Researcher: The target is a bacterial HhH-GPD domain-containing protein, with this sequence: MQENHLKKLKAKIRRVTSLLERAYGIPRRERRGDPLDVLIQTILSQNTNDRNRDLAYDRLKARFPFWKDILRAKTGEIARAIRPGGLANQKAKRIRDLLQWIEDRQGEIELYFLRKMGSEEIQETFGTLKGIGPKTLACLLLFGLGREAFPVDTHILRIGKRLGFIPERLDAEKAHPWMVPLVPKGKSLSLHLNLIQFGRSICRAKNPKCEFCFLRGECLYVRRAVHRDHQAN

The starting binder is a nanobody, numbered sequentially along its chain: QVQLQESGGGLVQPGGSLRLSCAASGSIVSRSLVGWYRQAPGKQREPVAISFPGDRIIYAEPVKGRFTISRDNAQNKVYLQMNSLKPEDTAVYYCWLNALGSTPESWGQGTQVTVSS

Computed backbone of the complex, before any changes:
């Protein structure tokens, strides 16, 4: 029974992946991400929007052009630079601790050595660092190293629940490990980026454009809406 | 913010054809969701055709088989070929673009299409 359900979910997600690629194309990696930049940006993105994260990152790099300068700075100086991103004191400590850990381990503040490590080894290595959670690691693996990982954001969570491939009870943190075995091999970047674009353009949180939705045939949300209308008095 | 300018509207007899054009500022059409909406007098603006940056196109039911949306990514333009026009196609036609990032959607100012004897 659960194996049969898993097969149905995989088939659904393969169809969704294909339809999204036909609509949005197969995304190209815009740049080969520096793994350290990806980690820093992911830390800055916590509990904030894209605009404030980008501003915090730009201010951080303007104030500290070299990562090593951050190790010499007081946490308060780091926090002031990244204040637009929110949670500045927590994020500043996490960033400094991360950079110190890297320098202690490698003698240099860079993460290119991760390219020689397996994804499981990376997860074990970084899993012991406070402030580095499953989503942060998934972003590192996917965007920094080009591996098969599947970070779940608010768009993907909403769409997954609406289409019926993410259970309603799951939050984003639990939806990440739920999705990993369901994503077609080699399609993690494509599905991730295209679901986000779909969520911004069509399957919006407010006033989804269901009349333009090419995923209506896969959509539990649309099916439930039609059912309610037929039962209305 | 992307600027959109429609052209090609006008008066045409039933059964006739028109081709609408929409020029977009910047080199953005190739990666954008583009489309056409229309608004008839006294009615709400309604979708006509949507073209995705891949090869997916969705048409409203009343225009299927008669209208064709296309894009010229190199010239950053969107077209709507309208054939077998009917009086009920009379409306102001709006070009629409969604850049698929954090950028809000953009609308043209509209071009009048009138189908009358």
């Amino acid at each position: 029974m659960q194996e049969n359900h898993l097969k149905k979910l995989k088939a659904k997600i393969r169809r969704v992946t294909s339809l999204l690629e036909r609509a949005y194309g197969i995304p190209r990696r815009e740049r080969r991400g520096d793994p350290l930049d990806v980690l820093i940006q992911t830390i800055l993105s916590q509990n904030t929007n894209d605009r404030n994260r980008d501003l915090a990152y730009d201010r951080l790099k303007a104030r500290f052009p070299f990562w090593k300068d951050i190790l010499r700075a007081k946490t308060g100086e780091i926090a002031r630079a990244i204040r637009p991103g929110g949670l500045a004191n927590q994020k500043a400590k996490r960033i400094r601790d991360l950079l110190q850990w890297i320098e202690d381990r490698q003698g240099e503040i860079e993460l290119y050595f991760l390219r020689k490590m397996g994804s499981e080894e990376i997860q074990e290595t970084f899993g012991t660092l406070k402030g580095i959670g499953p989503k942060t690691l998934a972003c590192l693996l996917l965007f920094g190293l080009g591996r098969e990982a599947f970070p779940v954001d608010t768009h993907i969570l909403r769409i997954g629940k609406r289409l019926g491939f993410i259970p309603e009870r799951l939050d984003a943190e639990k939806a990440h490990p739920w999705m990993v075995p369901l994503v077609p091999k080699g399609k993690s970047l494509s599905l991730h980026l295209n679901l986000i674009q779909f969520g911004r353009s069509i399957c919006r949180a407010k006033n989804p454009k269901c009349e333009f939705c090419f995923l209506r045939g896969e959509c539990l949300y649309v099916r439930r809406a039609v059912h309610r209308d037929h039962q209305a008095n | 913010q992307v600027q959109l300018q429609e052209s090609g509207g006008g008066l045409v007899q039933p059964g006739g054809s028109l081709r609408l054009s929409c020029a977009a500022s910047g080199s953005i059409v190739s990666r954008s969701l583009v489309g056409w909406y229309r608004q008839a007098p006294g009615k709400q603006r309604e979708p006509v055709a949507i073209s995705f940056p891949g090869d997916r196109i969705i048409y409203a039911e009343p225009v299927k088989g008669r209208f064709t949306i296309s894009r010229d990514n190199a010239q950053n333009k969107v077209y709507l070929q309208m054939n077998s026009l009917k009086p009920e196609d009379t409306a102001v036609y709006y070009c629409w673009l969604n850049a698929l990032g954090s950028t809000p959607e953009s609308w043209g100012q509209g071009t009048q299409v009138t189908v009358s004897s």

Modeller: All structures and outcomes here are inferred from computer predictions, with nothing measured.

Researcher: In the binder's CDR3, Glu105 forms a salt bridge with target Lys209. What does E105D do?

Modeller: The mutant comes out about level with the starting design, which remains the template. Asp105 pairs with target Arg204 instead, so one salt bridge seems to substitute for another.

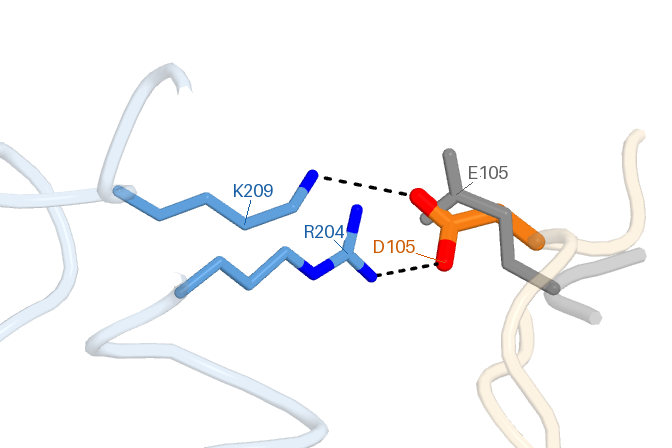
E105D beside target Arg204 and Lys209, with the old side chain in gray, the new one in orange and target residues in blue. Each close-up shows one of several predicted models, with close polar atoms joined by dashes; only those that persist from model to model count as bonds in the text.

Researcher: Binder Phe52, in CDR2, rests against target Ala23, Tyr24, Ile202 and Phe214. How does F52L fare?

Modeller: It falls far behind in the prediction, with no reliable placement on the target. Leucine is hydrophobic too, but probably cannot span those four residues as the broad, flat ring does.

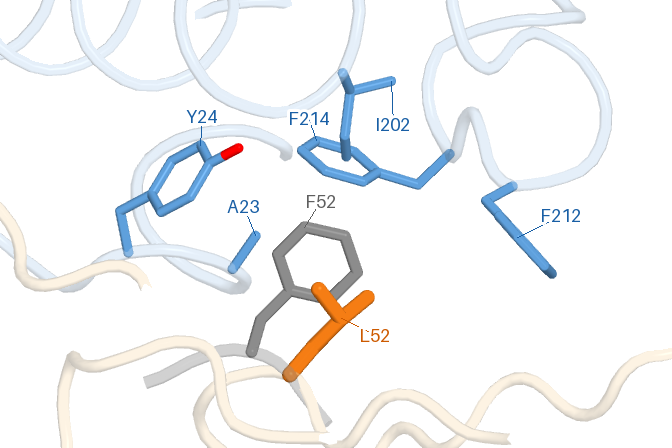
F52L with target Ala23, Tyr24, Ile202, Phe212 and Phe214.

Researcher: What about T103D? Binder Thr103, in CDR3, has no consistent contact with the target.

Modeller: This mutant comes out ahead and becomes the template. Asp103 has no consistent partner either, so contacts don't explain the gain. Added negative charge may suit a site bearing several arginines and a lysine, but that is conjecture.

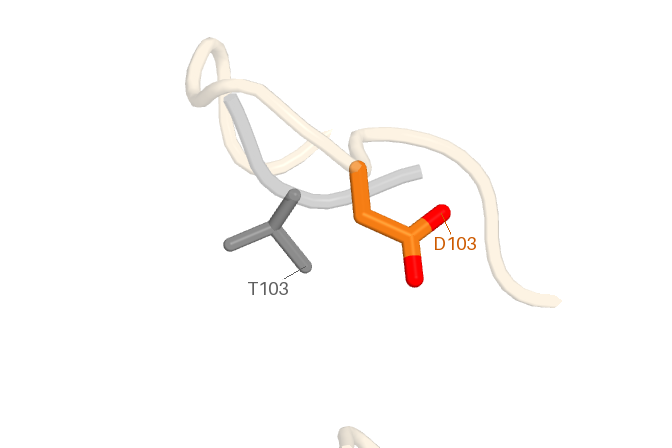
T103D, with the old binder laid onto the new pose and no target residue near enough to draw.

Researcher: Binder Pro53, in CDR2, lies against target Tyr24. What happens with P53K?

Modeller: The prediction puts it far behind, and its docking is uncertain. Proline restrains the backbone and offers a compact nonpolar surface to the tyrosine ring. A flexible, charged lysine likely does neither job well.

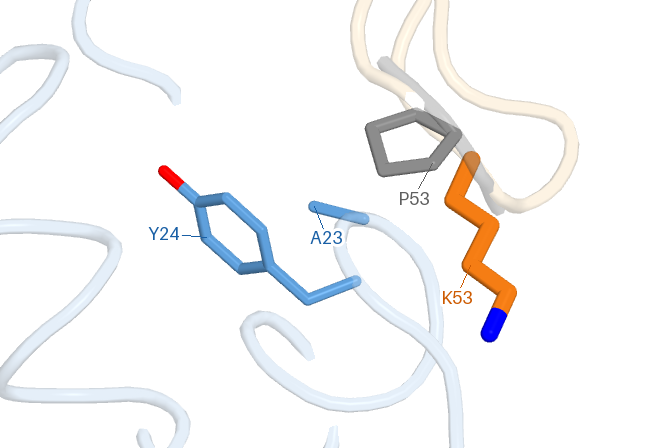
P53K near target Ala23 and Tyr24.

Researcher: F52V puts valine in place of the binder ring that touches target Ala23, Tyr24, Ile202 and Phe214. Where does that land?

Modeller: Far behind the template, without a trustworthy pose. Valine covers even less surface than leucine, and together they suggest that hydrophobic character alone is not enough here.

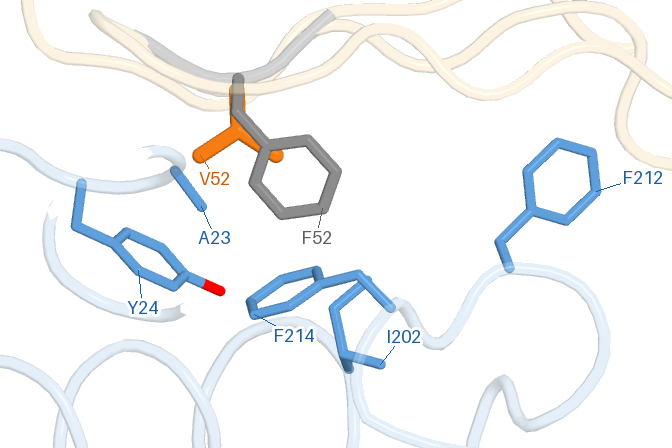
F52V laid onto the earlier design's pose, with target Ala23, Tyr24, Ile202, Phe212 and Phe214.

Researcher: And P53R, replacing the binder proline that meets target Tyr24?

Modeller: It also trails by a wide margin, and the prediction settles on no clear complex. Arginine can stack on aromatic rings, but that apparently does not replace proline's shape and rigidity.

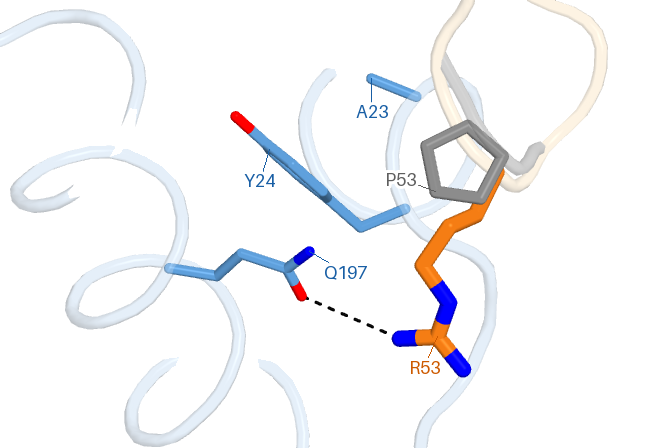
P53R with target Ala23, Tyr24 and Gln197.

Researcher: In the template, CDR1 residue Leu33 contacts target Tyr24, Ser201 and Ile202. How does L33D compare?

Modeller: It comes out far behind, with no dependable binding arrangement. Aspartate shortens the side chain and puts a charge against a largely nonpolar patch, where shedding water is probably costly.

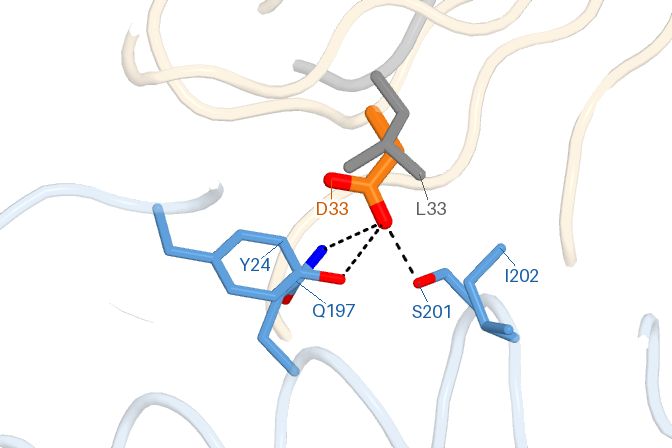
L33D among target Tyr24, Gln197, Ser201 and Ile202.

Researcher: Binder Trp96, at the base of CDR3, only grazes target Lys209. What does W96D give?

Modeller: A mutant far behind in the prediction, whose position on the target is unresolved. Losing so faint a contact hardly explains that. The tryptophan may support the nanobody's own structure around CDR3, a role a small, charged aspartate would fill poorly even with a lysine nearby.

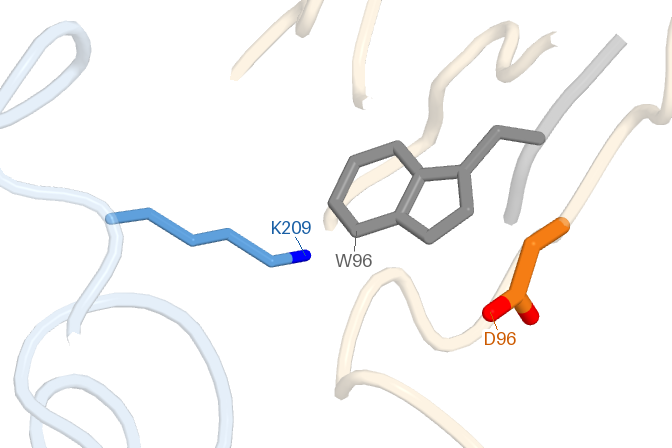
W96D beside target Lys209.

Researcher: Binder Leu100, in CDR3, sits against target Tyr24 and Gln197. What is the effect of L100V?

Modeller: The mutant comes out behind. Val100 keeps the contact with Gln197 but loses Tyr24, so leucine's extra reach likely matters.

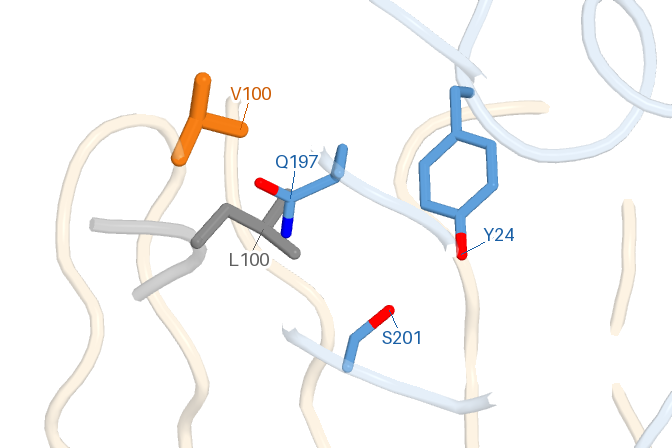
L100V with target Tyr24, Gln197 and Ser201.

Researcher: What about L33V, at the binder leucine touching target Tyr24, Ser201 and Ile202?

Modeller: It lands behind the template, though less so than the aspartate mutant. Val33 only brushes Tyr24 and Ser201 and no longer reaches Ile202. Binder Arg56 picks up packing with target Arg22, without making up the difference. Position 33 seems to need both length and nonpolar character.

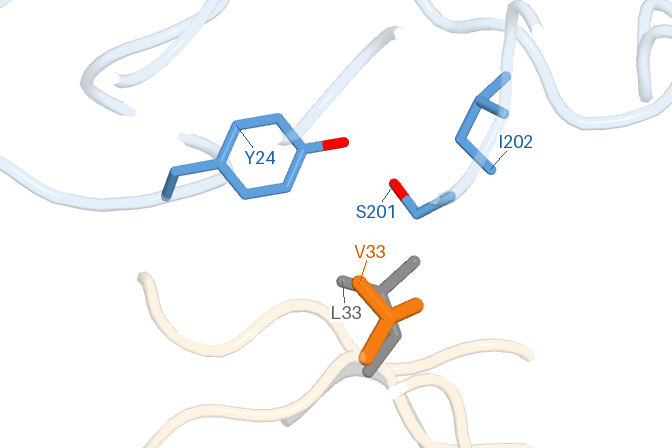
L33V with target Tyr24, Ser201 and Ile202.

Researcher: With Asp103 in the template, binder Glu105 makes its salt bridge to target Arg204. How does E105D do in this background?

Modeller: This time it comes out ahead, and the template now carries both T103D and E105D. Asp105 keeps the same partner, so the contacts offer no clear reason. The shorter side chain may hold the pairing with less freedom to move. Since the same mutation was neutral earlier, its value may depend on the neighbouring Asp103.

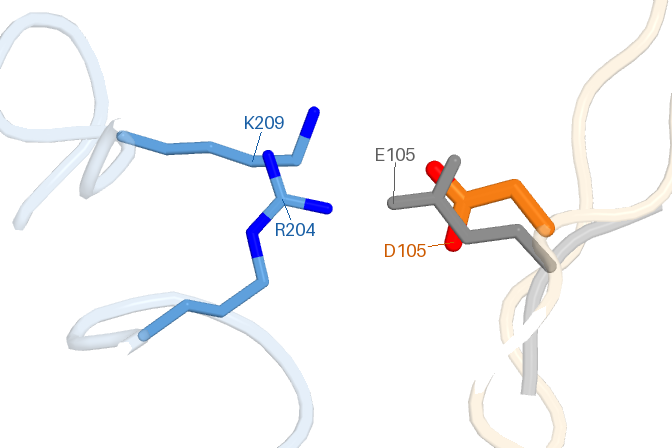
E105D in the Asp103 background, with target Arg204 and Lys209.

Researcher: P53Y exchanges the binder proline against target Tyr24 for an aromatic residue. What is the result?

Modeller: It ends up far behind, with no convincing pose. Two tyrosines could stack in principle, but the new ring may fit poorly, and proline's restraint on the loop is gone again.

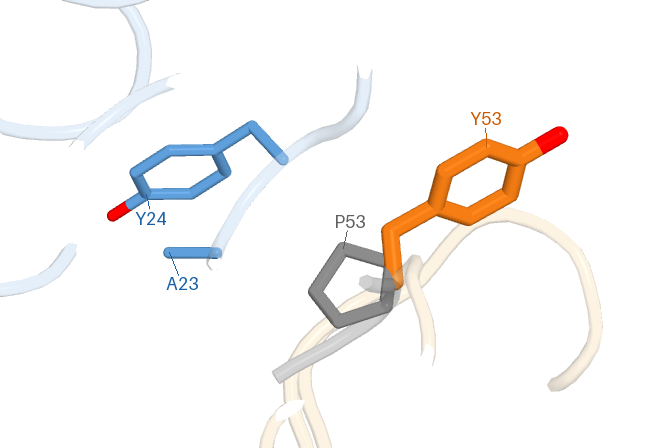
P53Y near target Ala23 and Tyr24.

Researcher: Binder Ile50, in CDR2, leans on target Phe212. How does I50L turn out?

Modeller: The prediction has it roughly even, so the template keeps isoleucine. Leu50 still meets Phe212. Elsewhere, binder Trp96 gains packing with target Lys209, while binder Leu33 loses target Ser201. Either isomer appears to supply enough nonpolar surface.

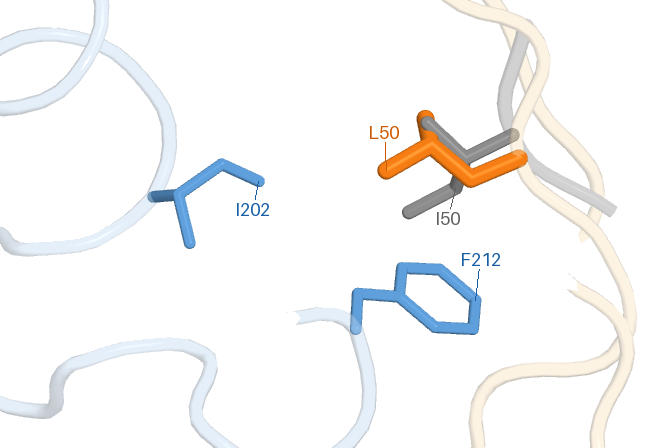
I50L with target Ile202 and Phe212.

Researcher: And P53S, putting a small polar residue where the binder proline touches target Tyr24?

Modeller: That comes out far behind. Ser53 makes a backbone-to-backbone hydrogen bond with target Ala23 and another hydrogen bond to the backbone of Tyr24. However, binder Leu33 loses target Ser201 and Ile202, and binder Asn98 loses Ser201. Because a small residue falls behind as the large ones do, crowding cannot be the whole explanation. Proline probably shapes the loop so that the rest of the binder seats well.

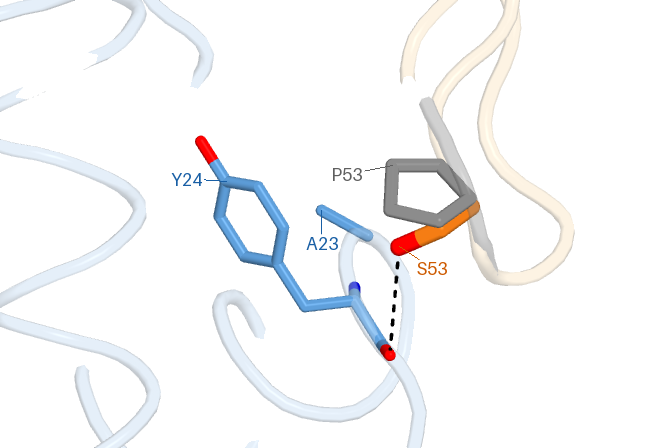
P53S beside target Ala23 and Tyr24.

Researcher: Binder Arg56, in CDR2, contacts target Ala23 and Phe214 and lies close to target Arg22, another positive charge. What does R56L do?

Modeller: It moves ahead in the prediction and is carried into the template. Leu56 keeps Ala23 and Phe214, packs against Arg22 and forms a backbone-to-backbone hydrogen bond with it. Binder Asp105 adds a salt bridge to target Lys209, while binder Leu33 loses target Tyr24 and the framework's Tyr37 loses its hydrogen bond to Lys209. The likely benefit is removing charge repulsion while preserving nonpolar contact.

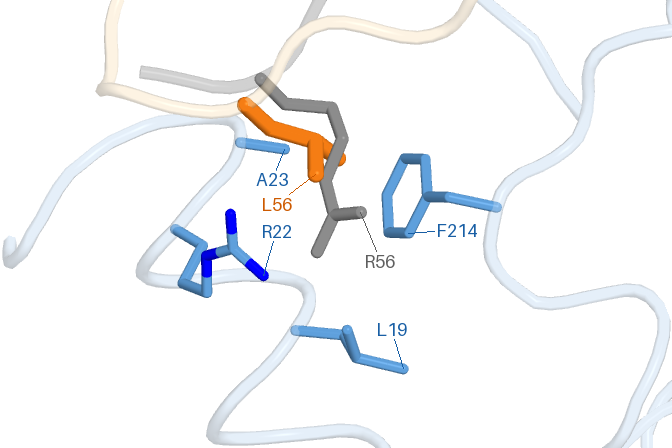
R56L with target Leu19, Arg22, Ala23 and Phe214.

Researcher: Binder Gly101, in CDR3, makes only glancing contact with target Arg200. How does G101I compare?

Modeller: It comes out neither ahead nor behind, and the template is unchanged. Ile101 still just skims Arg200, so the added bulk seems to find little to grip. Binder Leu33 and Tyr37 regain their contacts with target Tyr24 and Lys209 respectively, and binder Ala60 meets target Phe212, with no net benefit.

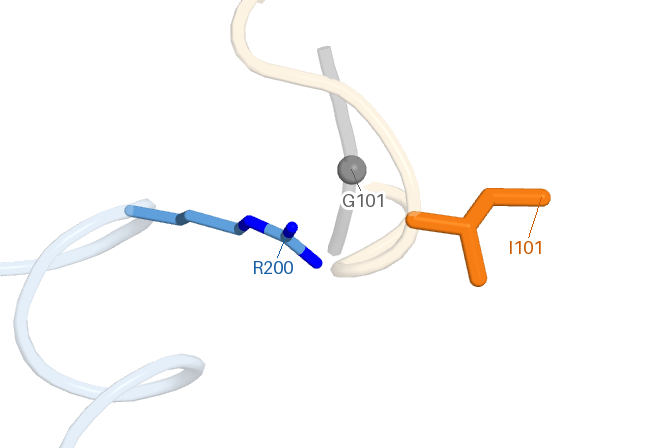
G101I near target Arg200.

Researcher: Which design is best overall?

Modeller: The one carrying R56L, T103D and E105D. It comes out far ahead of the start, although its predicted interface is only moderately confident. Its sequence is: QVQLQESGGGLVQPGGSLRLSCAASGSIVSRSLVGWYRQAPGKQREPVAISFPGDLIIYAEPVKGRFTISRDNAQNKVYLQMNSLKPEDTAVYYCWLNALGSDPDSWGQGTQVTVSS

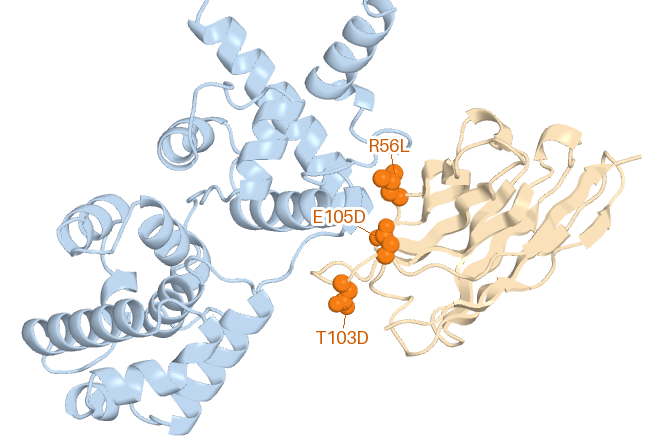
The whole final complex, with the target in pale blue, the binder in pale orange and side chains that differ from the start as orange spheres.

Researcher: What does this target want from a binder?

Modeller: The predictions favor close nonpolar packing over target Ala23, Tyr24, Ile202, Phe212 and Phe214. On the binder, that means a broad ring like Phe52, proline at 53, and leucine's reach at 33 and 100. Either isoleucine or leucine serves at 50, which covers Phe212 together with binder Pro47 and Ile58. Binder Gly54, Asp55 and Leu56 add backbone hydrogen bonds to target Arg22 and Ala23.

Around that patch, the predictions favor acidic or neutral binder residues facing the target's positive charges. Asp55 pairs with target Arg22, with leucine beside it at 56, and Asp105 pairs with target Arg204 and Lys209. Aspartate is also favored at 103, without a direct partner.

They disfavor smaller side chains at binder positions 33, 52 and 100, every tested replacement for Pro53, and a positive charge at 56. Negative charge needs careful placement too, since aspartate in place of Leu33 or Trp96 comes out far behind.